# Side-chain chemistry at a nanobody interface with cytidine deaminase

The target was cytidine deaminase from Actinomycetota: MNDTELLATARAAAEHAYVPYSNLRVGAALIGASGTIYTGANVENAAYPSTLCAEAVAIGHAVASGERAIESLAVVSLDLTAIFPCGQCRQRMSEFNVERVIMEDPNGDPECHSLEELLPGRFVDWRRGSTST

The starting nanobody, numbered sequentially along its chain, was: QVQLQESGGGLVQPGGSLRLSCAASGFTVDENRMNWVRQAPEKGLEWVSAIREGTDRTYYKDSVKGRFTVSRDNAKNTLYLQMNSLKPEDAAQYYCAKKENQEILEKTYRGQGTQVTVSS

A model of the two together, with the target as the first chain:
Amino acid sequence: MNDTELLATARAAAEHAYVPYSNLRVGAALIGASGTIYTGANVENAAYPSTLCAEAVAIGHAVASGERAIESLAVVSLDLTAIFPCGQCRQRMSEFNVERVIMEDPNGDPECHSLEELLPGRFVDWRRGSTST
Amino acid sequence: QVQLQESGGGLVQPGGSLRLSCAASGFTVDENRMNWVRQAPEKGLEWVSAIREGTDRTYYKDSVKGRFTVSRDNAKNTLYLQMNSLKPEDAAQYYCAKKENQEILEKTYRGQGTQVTVSS
Repeated sequence: MNDTELLATARAAAEHAYVPYSNLRVGAALIGASGTIYTGANVENAAYPSTLCAEAVAIGHAVASGERAIESLAVVSLDLTAIFPCGQCRQRMSEFNVERVIMEDPNGDPECHSLEELLPGRFVDWRRGSTST
Repeated sequence: QVQLQESGGGLVQPGGSLRLSCAASGFTVDENRMNWVRQAPEKGLEWVSAIREGTDRTYYKDSVKGRFTVSRDNAKNTLYLQMNSLKPEDAAQYYCAKKENQEILEKTYRGQGTQVTVSS
């Protein structure tokens, strides 16, 4: 699956978003290390800090299915142009070694970022001294 | 017809090594995301390792990183798992697996498996 197709899959997932408070639909699609595709959409909550972002839902689905590393993750909004993952979701991606983060540029084309570009100097497991490669 | 045949399992002492093989027919291992999975008694199927199609990019479950190495030989159409520093918790039936076309909830092809036993 290429970046354009993964982004389209994320857009399809965003149609299912639960967004009664903001009306801002976001979808995510990821490729796990196994090659399996997982999706998510944001799930808002009346207590706003309890909201789940689309990326968290997709990562949670993948991990619950046995994935421990993520090759690529695409995120897109149906209602906003050229969104970036929030800082919490960048840290969630760091936990599972997301290699490629795919977003829409202003023209709707795929734009790929490394996690290092999005979260330099990221917080890692202090107990073991090294990260996986 | 897609077929996978695992071999190379056996009995090993803790800290020992084994090399598993997975002979494939009916498809090209280099063109497919190839996985190692395992199943211990009283446990579900557990993902262990993957190698990405067309590249040398590999992925590992945290508990096996640094001990296991996945590779392939395209001339022999064969997938390998080198297992070093084996622990009792690594004892399981090991399978190589292929997903059909990267589809969610899609058919997974596996062989009959090969048994790895680690005496404590």

All structures and binding outcomes were predicted by computation, not measured.

## The three CDR loops

Trial 1, R33->L/I104->M, was inferior to the start by the score. R33 in CDR1 had hydrogen-bonded to the backbone of target G32 and A33, rested against target S34 and G35, and formed a salt bridge with target E71. I104 in CDR3 had touched target I37. The variant could not be placed reliably. Leucine cannot make arginine's polar bonds, a plausible cause, although neither substitution was tested alone.

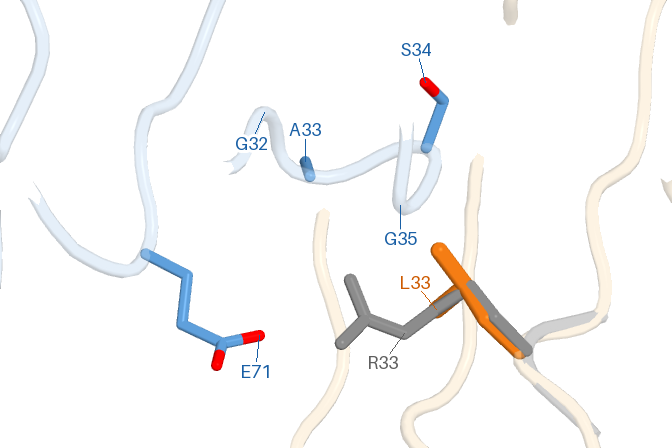
R33->L laid onto the earlier pose near target A33 and E71, with the old side chain gray, the new one orange and target residues blue. Each close-up shows one of several predicted models, with close polar atoms joined by dashes; the text counts only contacts that most of the models share.

Trial 2, E103->Y/I104->S/L105->P, was superior by the score and became the current lead. Binder E103 and L105 had made no lasting contacts, whereas Y103 lay against target I37 and P105 against target T36. Binder position 104 gave up its own contact with target I37. An aromatic ring probably suited that nonpolar side chain better than glutamate, but the gain belonged to the three substitutions jointly.

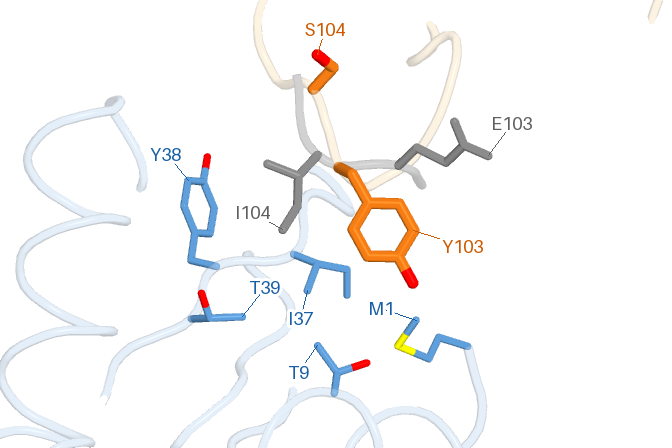
E103->Y/I104->S beside target M1, I37 and Y38.

In trial 3, Y59->E/P105->E proved far inferior by the score. Y59 in CDR2 had leaned on target A33, E71 and E99 and hydrogen-bonded to the last, while binder P105 had met target T36. No dependable arrangement emerged. A carboxylate at position 59 may have been repelled by the two target glutamates.

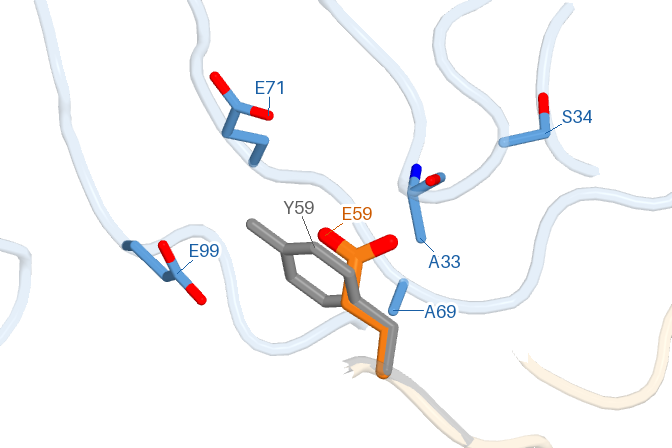
Y59->E overlaid on the earlier pose near target A33, E71 and E99.

Trial 4, R52->Y/Y59->R, was also far inferior to the current lead. It removed the salt bridge from CDR2 R52 to target E71 along with the ring of binder Y59, and the resulting geometry was uncertain. Supplying an arginine elsewhere near the acidic patch evidently did not compensate.

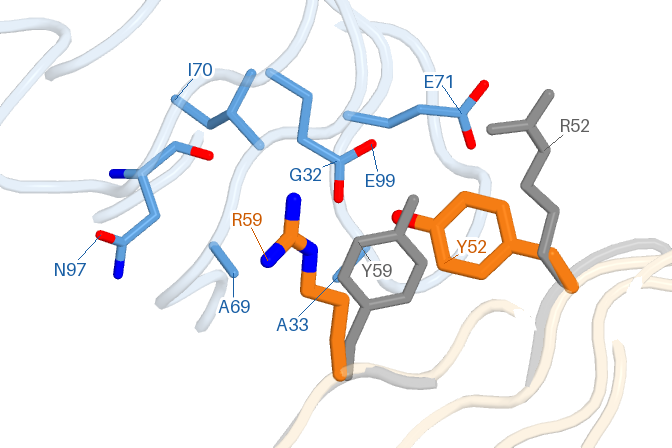
R52->Y/Y59->R superimposed on the earlier pose beside target E71 and E99.

Trial 5 combined R33->F/Y59->A/P105->N and came out far inferior by the score. Phenylalanine lacked the charge that had paired with target E71, alanine lacked the hydroxyl that had bonded to target E99, and the proline against target T36 was gone. Without a trustworthy model or single substitutions, these costs could not be separated.

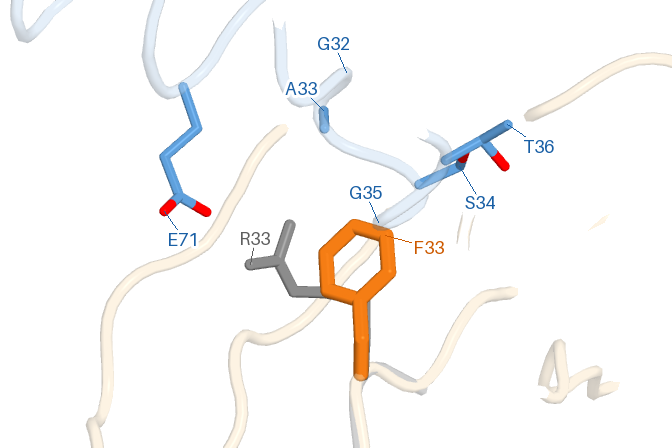
R33->F laid onto the earlier pose near target G32 to T36 and E71.

## CDR1 and its neighbours around target A33 and S34

Trial 6, R33->S, was far inferior by the score. The complex became ill-defined, and here one substitution was responsible. Serine is polar, but it is uncharged and was probably too short to span the target backbone and target E71 as arginine had.

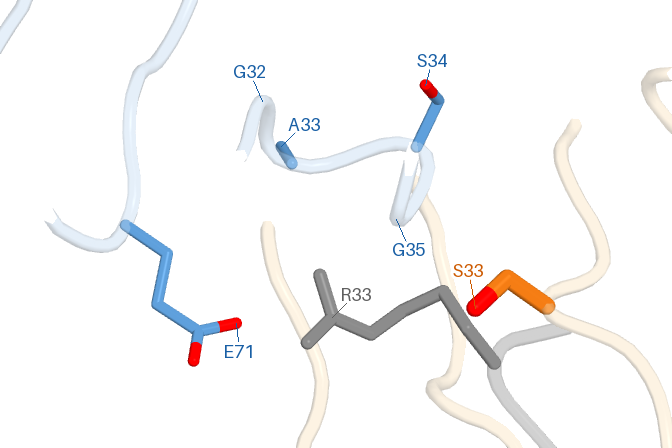
R33->S with target G32 to G35 and E71.

In trial 7, R33->Y was likewise far inferior to the current lead. Tyrosine offered bulk and a hydroxyl in place of arginine's salt bridge and hydrogen bonds, yet no convincing placement resulted. Size alone did not seem to be what this site required.

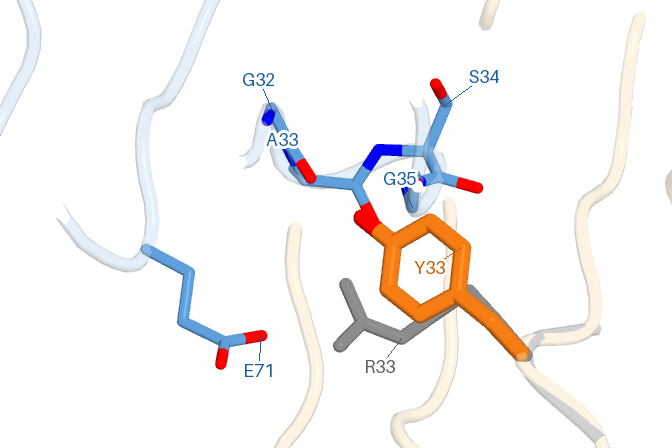
R33->Y overlaid on the earlier pose beside target A33, S34 and E71.

Trial 8, N35->R/R57->S/Y103->I, ranked far inferior by the score. Binder N35 had hydrogen-bonded to the backbone of target S34, binder R57 had paired with target E99, and binder Y103 had rested on target I37. The new contacts could not be established. Crowding by arginine at position 35 and loss of the salt bridge were both possible causes.

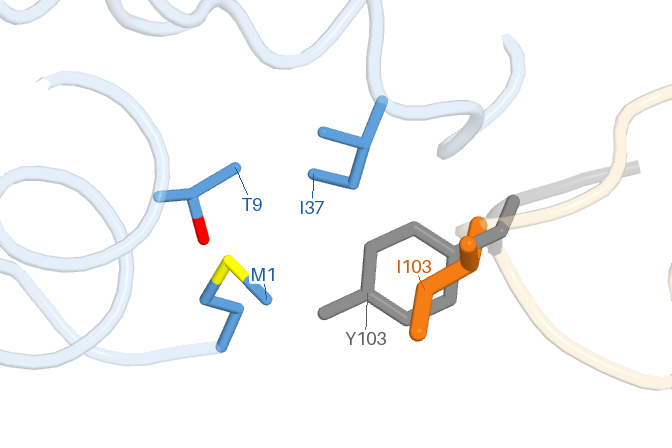
Y103->I superimposed on the earlier pose near target M1, T9 and I37.

Trial 9, R33->Y/A50->N, was far inferior as well. Binder A50 had only grazed target A33. A larger, polar residue there did not rescue the tyrosine at binder position 33, and the nanobody's placement remained uncertain.

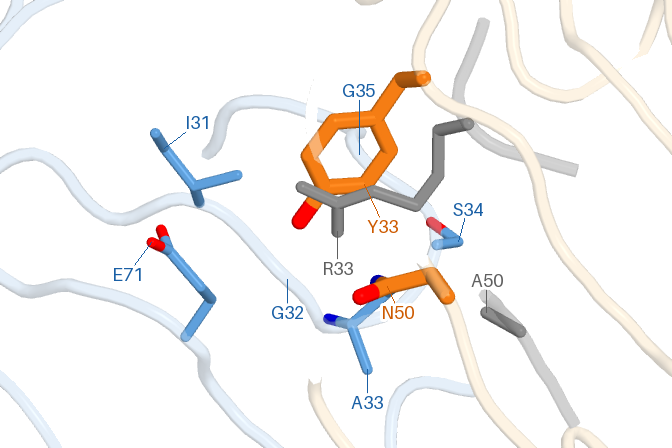
R33->Y/A50->N beside target I31 to G35 and E71.

## CDR3 along the target strand at I37

In trial 10, Y103->F was superior by the score and was carried forward. The ring kept its contact with target I37 and also reached target M1. Since only a hydroxyl was removed, these nonpolar neighbours appeared to prefer a fully hydrophobic ring.

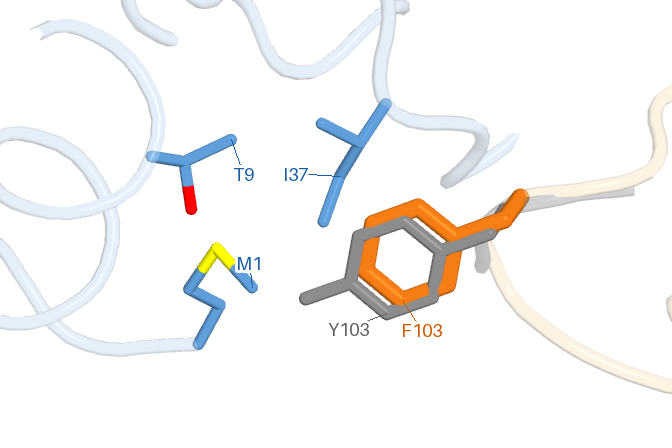
Y103->F among target M1, T9 and I37.

Trial 11, Q102->M/K107->F, was far superior by the score and became the current lead. Binder Q102 had hydrogen-bonded to the backbone of target G35. Methionine gave up that bond, retained both the packing and the backbone-to-backbone hydrogen bond with target I37, and added contact with target M1. Binder F107 settled against target S34, where lysine had made no persistent contact.

The interface also shifted elsewhere. Binder K99 gained a hydrogen bond to target S34 and a salt bridge to target E67, and binder D62 bonded to target N97. Binder R33 lost its bond to target G32, while binder Y59 and P105 stopped packing against target E99 and T36, respectively. Added nonpolar contact and the new polar bonds may both have helped, but neither substitution was isolated.

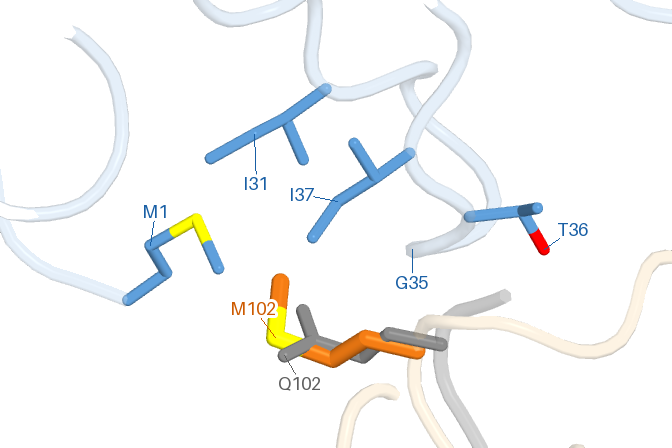
Q102->M beside target M1, G35 and I37.

## Polar contacts with target S34 and E71

Trial 12, N35->D, was far inferior to the current lead. Asparagine had sat against target S34 and bonded to its backbone, whereas aspartate yielded no reliable complex. Their shapes are nearly identical, so the likely problem was losing the amide's hydrogen-bond donor or placing a charge in a confined site.

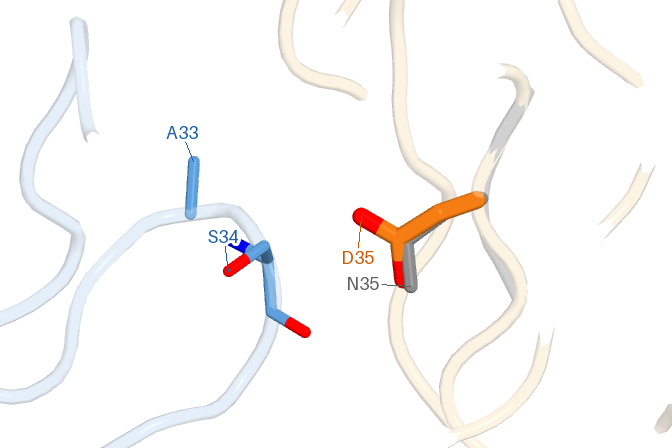
N35->D laid onto the earlier pose near target A33 and S34.

Trial 13, N35->V/S104->I, also proved far inferior by the score. Valine merely brushed target S34, without the hydrogen bond. Binder S104 had by now formed a hydrogen bond to target T36 involving the backbone, and isoleucine left only a glancing contact. Among other shifts, binder K99 and D62 lost their bonds to target S34 and N97. The result fitted a need for the amide at position 35, although position 104 may have contributed.

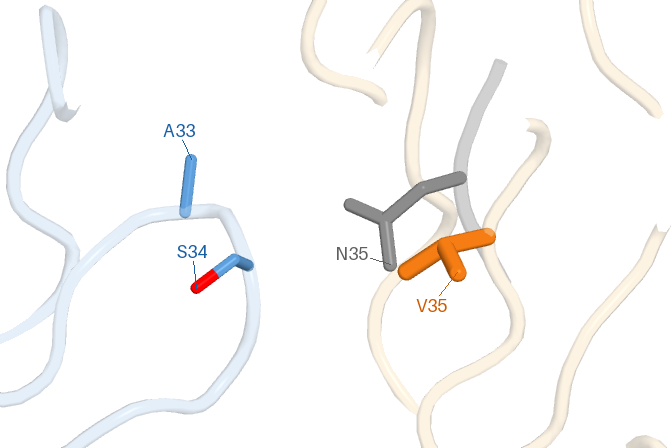
N35->V next to target A33 and S34.

Trial 14 applied R33->Y to the current lead and was far inferior by the score. This time tyrosine bonded to the backbone of target A33 and lay along target A33 to G35, but the salt bridge to target E71 was absent. Binder R57 also lost its pairing with target E99 and approached the like-charged target R100. Packing and a backbone bond were apparently insufficient without arginine's charge.

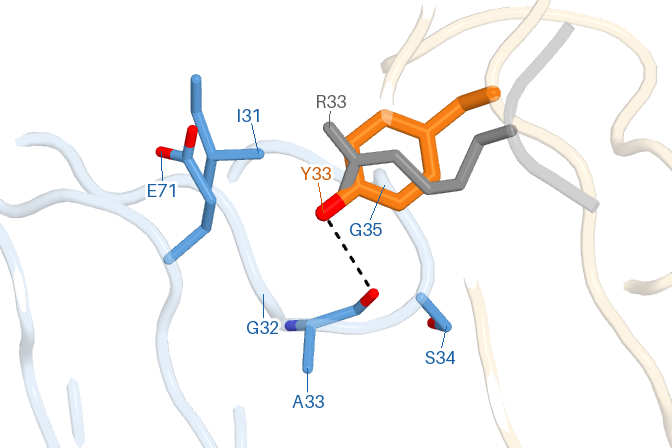
R33->Y with target A33, S34, G35 and E71.

In trial 15, R52->N was inferior by the score. A hydrogen bond to target E71 replaced arginine's packing and salt bridge, and binder R33 regained its bond to target G32. The short, neutral amide seemed only a partial substitute for a long, positive side chain.

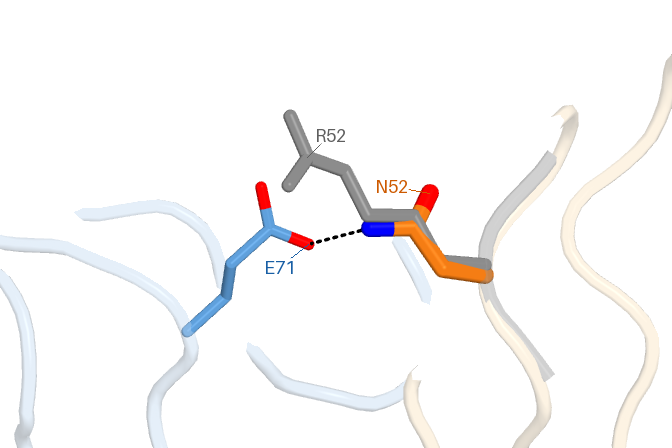
R52->N beside target E71.

## The interface as a whole

The best design came from trial 11. It differed from the start by Q102->M/E103->F/I104->S/L105->P/K107->F, was far superior to it by the score, and had a confidently predicted interface.

Its sequence was: QVQLQESGGGLVQPGGSLRLSCAASGFTVDENRMNWVRQAPEKGLEWVSAIREGTDRTYYKDSVKGRFTVSRDNAKNTLYLQMNSLKPEDAAQYYCAKKENMFSPEFTYRGQGTQVTVSS

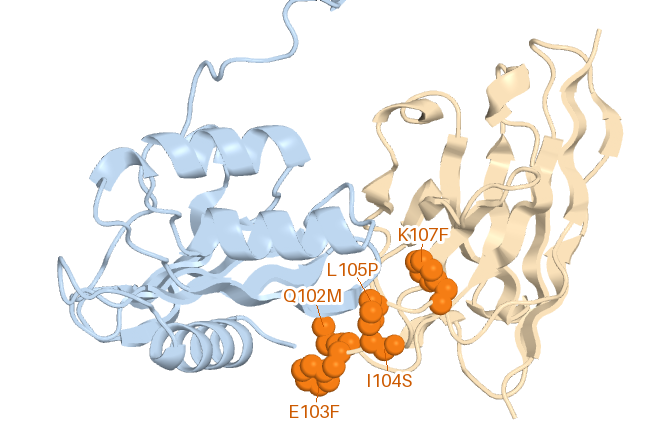
The final complex, with the target pale blue, the binder pale orange and side chains differing from the start as orange spheres.

The predictions favored a polar anchor in CDR1 and CDR2: arginines at binder positions 33 and 52 for target E71, and asparagine at 35 for the backbone of target S34. Binder R57 and Y59 engaged target E99, though they were only changed in combinations. Binder W47 and K99 made several contacts each but were never varied.

In CDR3, the predictions favored hydrophobic side chains: phenylalanine at 103 against target I37 and, as a pair, methionine at 102 near target M1 and I37 with phenylalanine at 107 against target S34. Binder S104 and P105 were retained without individual tests.

The predictions disfavored neutral replacements for the arginines facing target E71, whether small or aromatic, and aspartate at binder position 35. Combinations that removed that position's amide or the ring of binder Y59 also fared poorly.